Q: The target is a bacterial DUF4007 domain-containing protein, possibly a single domain of it: MKFNKNRVAFGRHESFALRYGWLTKGYNALVFEPNFFKSEDATTVLGVGKNMVNAIKYWLTASQLINDNKQEPTTLGKLIFDKEKGYDPYLEDEATIWLIHWLLASNAENSTAIFWFFNKFHKAGFTGLEVQTALKDFVKDQVETKVSATTLKNDAQLVLRMYTPSKANAKTPVEEALDSPLSLLRLIGTGSSSKHYLSKPEEREHLPLGVLGFAVTKLMKDKGVSSLPIEDLMYAKDDFAAPGAIFRLTENALVTKLEQLVNYLPGKLTIRETAGIHQLYILDDKIKPVNYLSKHYKDSIKGVAA

The starting minibinder is: SFRRRIERLFRFLRRFRRRYRDRFRGPPGFKDFRKFWEEFYKELRKFFRRLRRREEREEEEEEQ

Predicted complex (target, then binder):
Amino acid sequence: MKFNKNRVAFGRHESFALRYGWLTKGYNALVFEPNFFKSEDATTVLGVGKNMVNAIKYWLTASQLINDNKQEPTTLGKLIFDKEKGYDPYLEDEATIWLIHWLLASNAENSTAIFWFFNKFHKAGFTGLEVQTALKDFVKDQVETKVSATTLKNDAQLVLRMYTPSKANAKTPVEEALDSPLSLLRLIGTGSSSKHYLSKPEEREHLPLGVLGFAVTKLMKDKGVSSLPIEDLMYAKDDFAAPGAIFRLTENALVTKLEQLVNYLPGKLTIRETAGIHQLYILDDKIKPVNYLSKHYKDSIKGVAA
Amino acid sequence: SFRRRIERLFRFLRRFRRRYRDRFRGPPGFKDFRKFWEEFYKELRKFFRRLRRREEREEEEEEQ
Repeated sequence: MKFNKNRVAFGRHESFALRYGWLTKGYNALVFEPNFFKSEDATTVLGVGKNMVNAIKYWLTASQLINDNKQEPTTLGKLIFDKEKGYDPYLEDEATIWLIHWLLASNAENSTAIFWFFNKFHKAGFTGLEVQTALKDFVKDQVETKVSATTLKNDAQLVLRMYTPSKANAKTPVEEALDSPLSLLRLIGTGSSSKHYLSKPEEREHLPLGVLGFAVTKLMKDKGVSSLPIEDLMYAKDDFAAPGAIFRLTENALVTKLEQLVNYLPGKLTIRETAGIHQLYILDDKIKPVNYLSKHYKDSIKGVAA
Repeated sequence: SFRRRIERLFRFLRRFRRRYRDRFRGPPGFKDFRKFWEEFYKELRKFFRRLRRREEREEEEEEQ
């Protein structure tokens, strides 16, 4: 979750945005056949061209569902996508789309453009050229790896394509889910002109508490801290991912959701005001971030989540 | 509203998959994997076309 100047990834998606079913397809194929993505028949099995096979492999890596070096599932990939025991192997719960967004936008090493956009690009209204220019400036100033201008242009355009609903399909969100499932979250929208984009903090009433709880507790454990100011969850600090920024929450929305989160898994977290500063505390040093995901999915099956 | 359309989308995905999962008795074996996804997308597109035609009829009736 921490940005490192020497550990970045651009252009690995072959300019193909993540599409519905790609994670499920690629995950299941890899589980059935070790080293599947090196197989001669990968294109035939997945029903796509060679560049899209590479894109599917990349998106599984960037979303932290597989280990690219070992060509095998991660623990999180198994938790969600396992055919028999996975919580949502076919992406039938919107919460899983929110989770995938967090996993991409917190992955500074393998998903650098998405990490940068959500954690470090703070304009609420902008053009595609402004995003492209800002990304080039970020890479020039902060990245020690050489990256071509064409690659950065393509990555900036891809972020917008993945997260922005098409104006032509505004009435048919079902068809948009096939081509751009992350756009369903509405974290990036268009203004009155198709060349103007909006990505502003909002209440995000439909961000699931289980996803937020996973994100926040995972971040605190990765930082090695048992407490932090709530402000550190809103703004990327010390090059760490910021859940408030990634989910495009207002500060008030984050505080309200964290208060709800305290009651979501009793005895795990608390909020205290110390010297006028609201801080989030881990009460149970054996806290497991994945238990927030498990609670969400189990509650959804029982129909008790509202 | 947009929120209701998103909720309707995820209900359709769950119902749609359950219907076609029963027809195929779950995900097929490795050799049939591509065929499964081709049929899934094909049937899903049929549902989208029917939904869109229903919305067009409702809009025409409101204009009358």

A: All structures and effects described here come from computation, not experiment.

Q: How should R5P rank against the starting design in predicted binding?

A: Above it, so it becomes the template. Binder R5 hydrogen-bonds to the backbone of target K171 and rests against P173, whereas proline makes no lasting contact. The pose shifts, and binder R4 replaces R3 beside target E94 and H206, adding a hydrogen bond to H206. Proline may help by reshaping the start of the first helix.

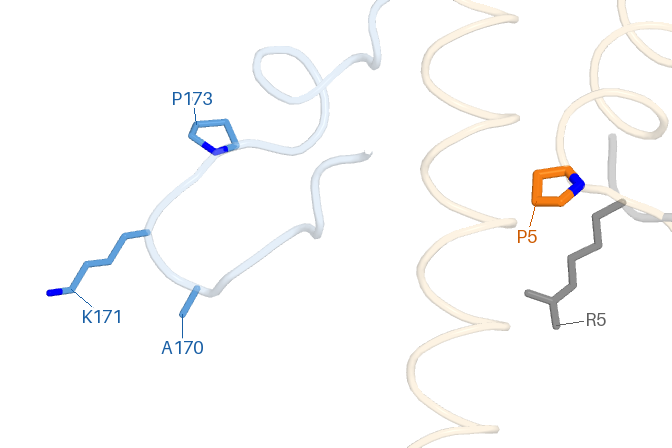
R5P near target A170, K171 and P173, with the old side chain gray, the new one orange and target residues blue. These views use one predicted model apiece and draw its polar contacts as dashes; some don't hold up in repeat predictions, and the text doesn't count them.

Q: Does R17H with R34I cost us any predicted binding?

A: Yes, a great deal, and no reliable pose emerges. In the template, R17 in the first helix lies against target Y90 and forms a salt bridge with E92, while R34 in the second hydrogen-bonds to target T44's backbone. Histidine is shorter and mostly uncharged, and isoleucine's side chain cannot hydrogen-bond, so either could be responsible.

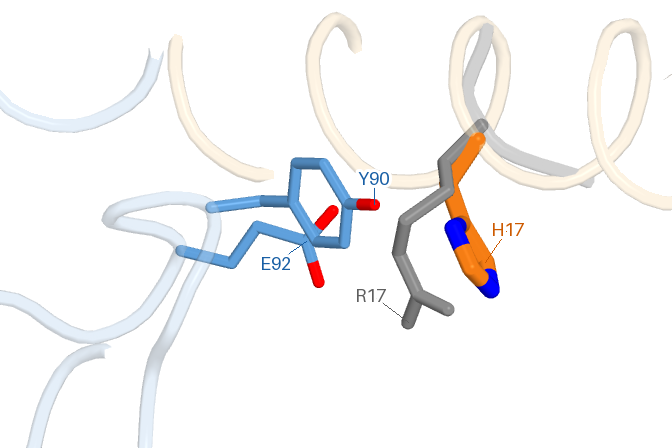
R17H overlaid on the template's pose, with target Y90 and E92.

Q: I only have budget for predicted improvements. Does R17Y with E59Q qualify?

A: It doesn't; predicted binding drops sharply, and the pose is uncertain. Tyrosine cannot keep the salt bridge to target E92, while binder E59 only grazes target K167. Both mutants lacking R17 fare badly, suggesting its charge matters, though neither isolates it.

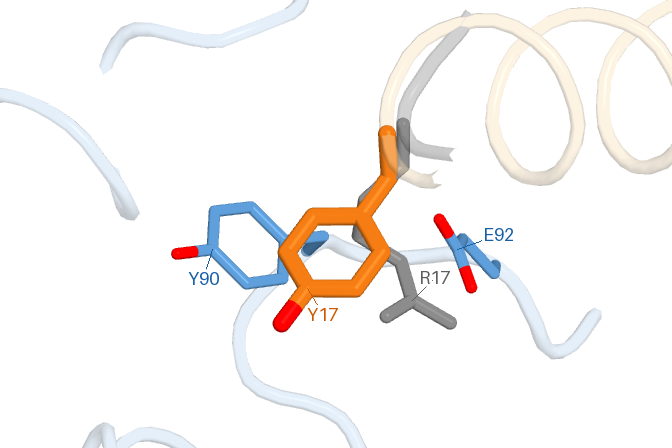
R17Y overlaid on the template's pose, with target Y90 and E92.

Q: Tell me if F10L with L13G compromises binding.

A: It doesn't; predicted binding is much stronger, and this becomes the template. Both sit in the first helix. Leucine keeps F10's contacts with target E92, D93 and E94 but gives up I97, and position 13 barely reaches the target before or after. Binder I6 now meets target I97, and L9 meets P181. Less bulk may let the helix settle better, despite binder E7 nearing the like-charged target E94 and R17 losing some packing against E92. Neither mutation can be credited alone.

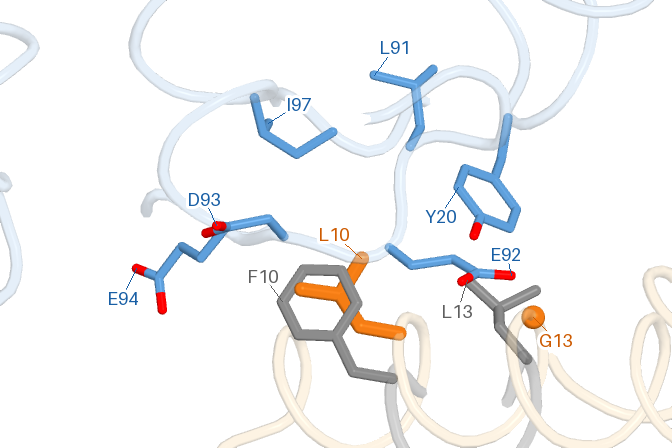
F10L and L13G with target Y20, L91, E92, D93, E94 and I97.

Q: Where should F40L with F48K rank in predicted binding?

A: Far below the template, with no dependable pose. Along the second helix, F40 leans on target Y20, and F48 covers target L178 and D179. Losing both aromatic rings probably removes too much nonpolar surface.

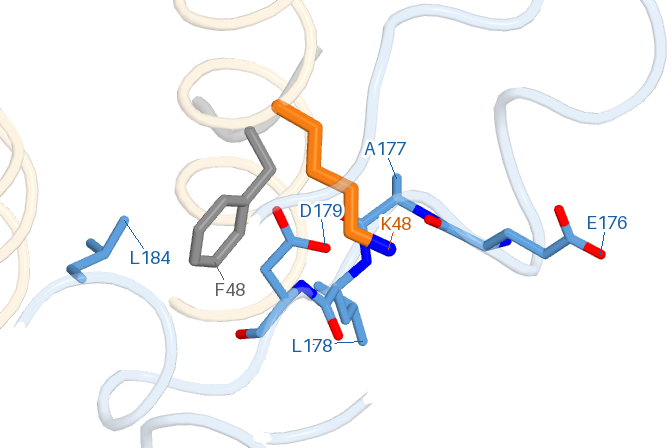
F48K overlaid on the template's pose, with target E176, A177, L178, D179 and L184.

Q: Is F33Y with E59V expected to cost us binding?

A: Yes, heavily. Binder F33 nestles among target K25, N28, A29 and V45, but the pose shifts and tyrosine ends up by L178 and R186. Valine also loses the salt bridge that E59 makes with target K167 in this template. The original site may not accommodate a hydroxyl, but the two effects cannot be separated.

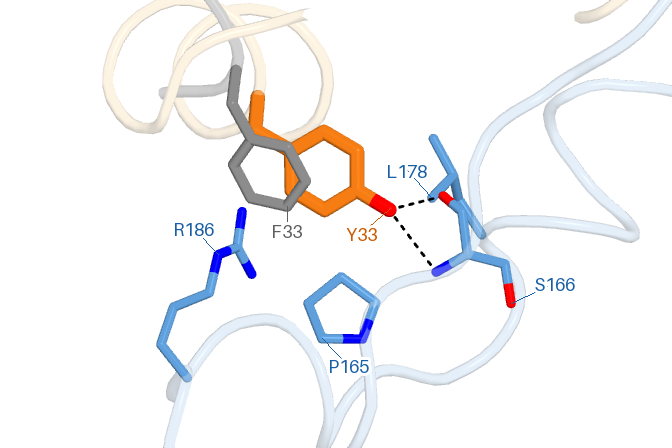
F33Y with target P165, S166, L178 and R186, the old binder overlaid on the new pose.

Q: Does L10H with W37S qualify for my budget?

A: No, predicted binding falls steeply, and the mutant cannot be placed with confidence. Binder L10 lies along target E92 to E94, and W37 spreads over target G21, T24 and K25. Histidine makes the first contact more polar, and serine is far too small to replace tryptophan, so both helices plausibly lose their grip.

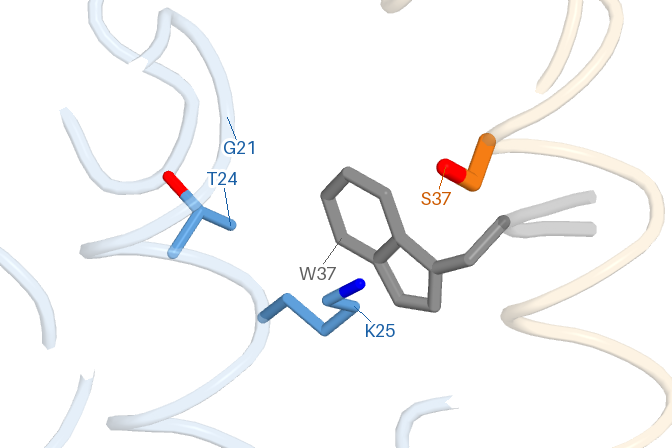
W37S overlaid on the template's pose, with target G21, T24 and K25.

Q: Tell me whether F30L with E55Y compromises predicted binding.

A: Yes, severely, and no trustworthy pose remains. At opposite ends of the second helix, F30 touches target V45 and E55 forms a salt bridge with target R186. Leucine stays nonpolar, whereas tyrosine removes the charge, making E55Y the likelier, though unproven, cause.

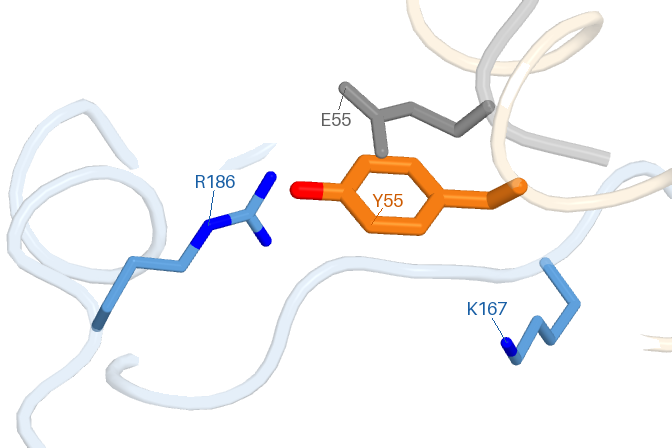
E55Y overlaid on the template's pose, with target K167 and R186.

Q: How does F40Q with R52Q rank in predicted binding?

A: Below the template, in a different pose. Glutamine 40 still touches target Y20, but glutamine 52 has no stable contact. R52 lies along target S166 to A168, hydrogen-bonds to A177's backbone and pairs with D179. Its length and charge seem to suit that loop, though losing F40's ring may also contribute.

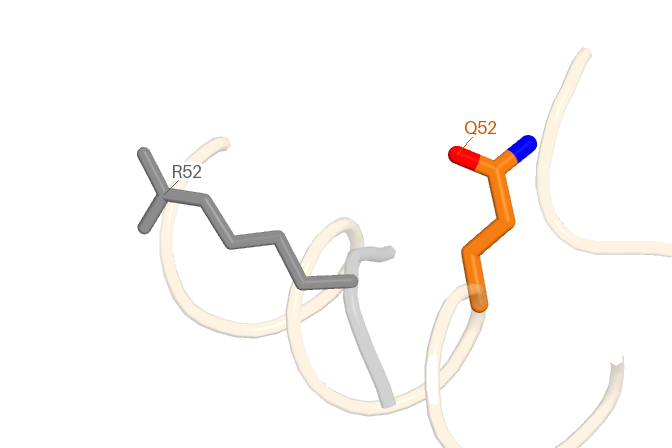
R52Q with the old binder overlaid on the new pose and no target residue close enough to draw.

Q: Do F2E and F30K together cost us anything?

A: No, they gain predicted binding and both enter the template. Position 2, in the opening loop, has no persistent target contact either way. Lysine 30 trades the contact with target V45 for glancing ones with F32, E33 and D41. Those acidic neighbors may favor a positive charge, but the contacts don't clearly explain the gain.

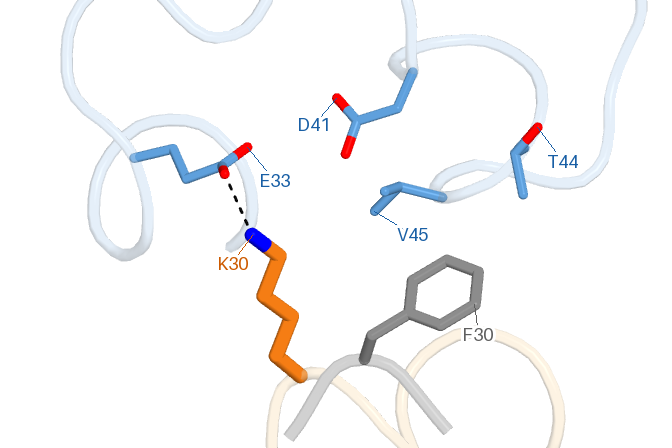
F30K with target E33, D41, T44 and V45.

Q: Does P27I earn a place in my budget?

A: It doesn't; predicted binding is about flat, so proline stays. In the loop between the helices, P27 touches target K83. Isoleucine adds contacts with target N28 and Y90, and its backbone hydrogen-bonds to K83 and Y90. Lost loop rigidity may offset these additions.

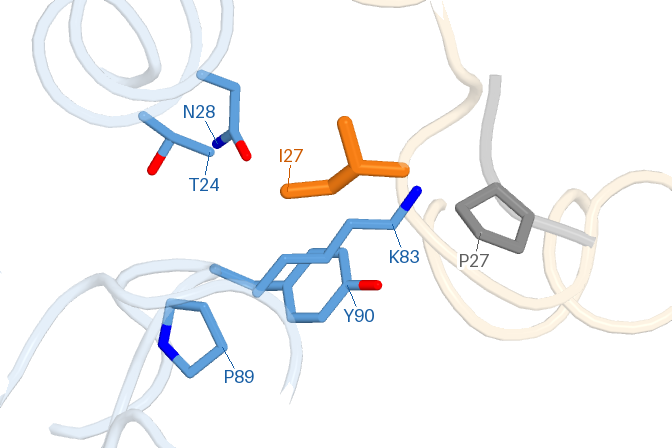
P27I with target T24, N28, K83, P89 and Y90.

Q: Tell me if R4K compromises binding.

A: Yes, the predicted loss is large. Binder R4 forms a salt bridge with target E94, and both hydrogen-bonds to and rests on H206. Lysine holds neither. Binder R3 takes over, but I6, L9 and L10 lose target I97, P181 and Y20, respectively. Charge alone seems insufficient: arginine's broad, hydrogen-bonding tip at this position may keep the first helix seated.

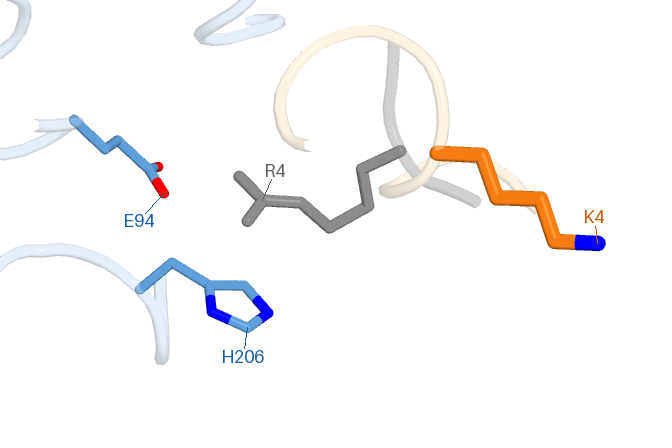
R4K with target E94 and H206.

Q: How should I6L with L44F rank in predicted binding?

A: Below the template. Leucine 6 keeps target E94 and L184 but loses I97. In the second helix, phenylalanine 44 touches target Y20 and L178, just as leucine does. Binder R4 loses E94 and H206, and new contacts from binder E2 to target R186 and from R3 to E94 apparently don't compensate.

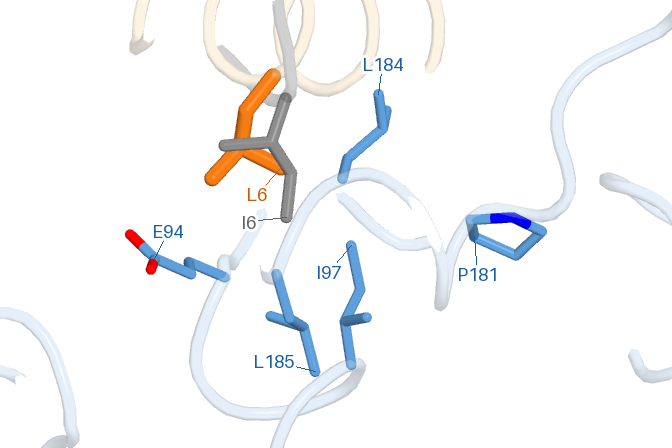
I6L with target E94, I97, P181, L184 and L185.

Q: Does G29S cost us any predicted binding?

A: No cost and no real gain, so the template stays. This loop glycine only brushes target F32, and serine makes no regular contact, so little seems at stake.

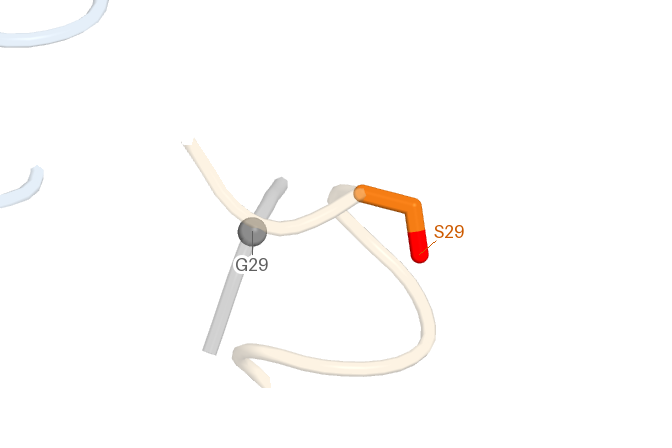
G29S, with no target residue close enough to draw.

Q: Does I6L with P28K qualify as an improvement?

A: It doesn't; predicted binding is about level. Leucine 6 again loses target I97, and lysine gives up P28's faint loop contacts with target F32 and K83. Since I6L is tolerated here, L44F's extra bulk becomes the likelier cause of the earlier decline.

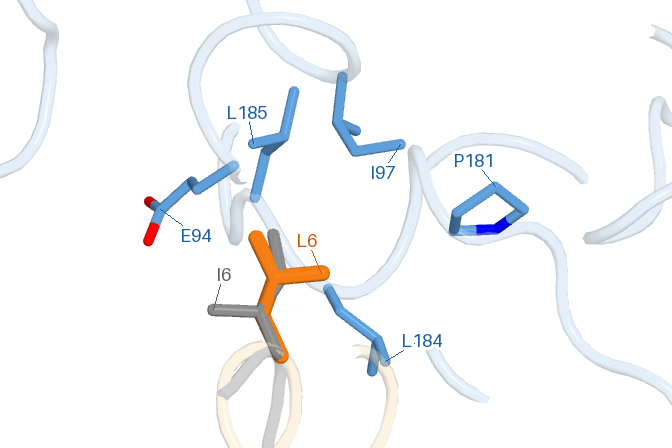
I6L, from the mutant also carrying P28K, with target E94, I97, P181, L184 and L185.

Q: Tell me if K46E with F48K compromises binding.

A: Yes, predicted binding is weaker. Position 46 has no lasting target contact either way. Lysine 48 still touches target L178 and gains a salt bridge with D179, but binder Y41 and R45 lose L178. The salt bridge seems a poor trade for that packing, though K46E could act indirectly.

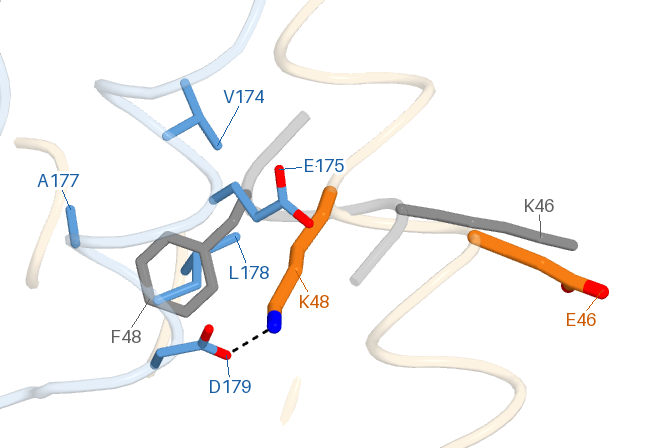
F48K and K46E with target V174, E175, A177, L178 and D179.

Q: Which design comes out best overall?

A: The one carrying F2E, R5P, F10L, L13G and F30K. It is predicted to bind far better than the start, with a confidently modelled interface: SERRPIERLLRFGRRFRRRYRDRFRGPPGKKDFRKFWEEFYKELRKFFRRLRRREEREEEEEEQ

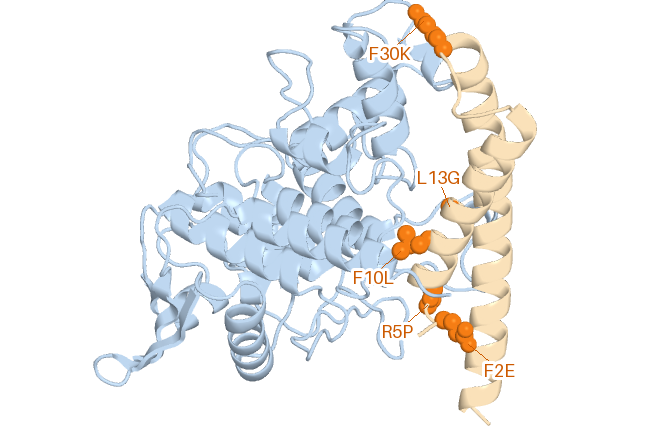
The final complex, with the target pale blue, the binder pale orange and side chains that differ from the start as orange spheres.

Q: What does this target want from a binder?

A: The predictions favor a nonpolar center bordered by well-placed charges. On the first helix, aliphatic I6, L9 and L10 cover target Y20, I97, P181 and L184, with proline favored at 5 and reduced bulk at 10 and 13 together. On the second, aromatic F33 and W37 lie against the target helix around K25, while F40, Y41, L44 and F48 cover target Y20 and L178. Y41 also hydrogen-bonds to the backbone of target Y20 and W22.

At the edges, they favor arginine at 4 for target E94 and H206, at 17 for E92 and at 52 for D179, plus glutamate at 55 for R186. Binder loop positions 27 to 29 appear tolerant.

The clearest thing to avoid is lysine at 4. Paired mutations also argue, less directly, against removing those edge charges, shrinking the second helix's aromatics or making them polar, and adding bulk at 44.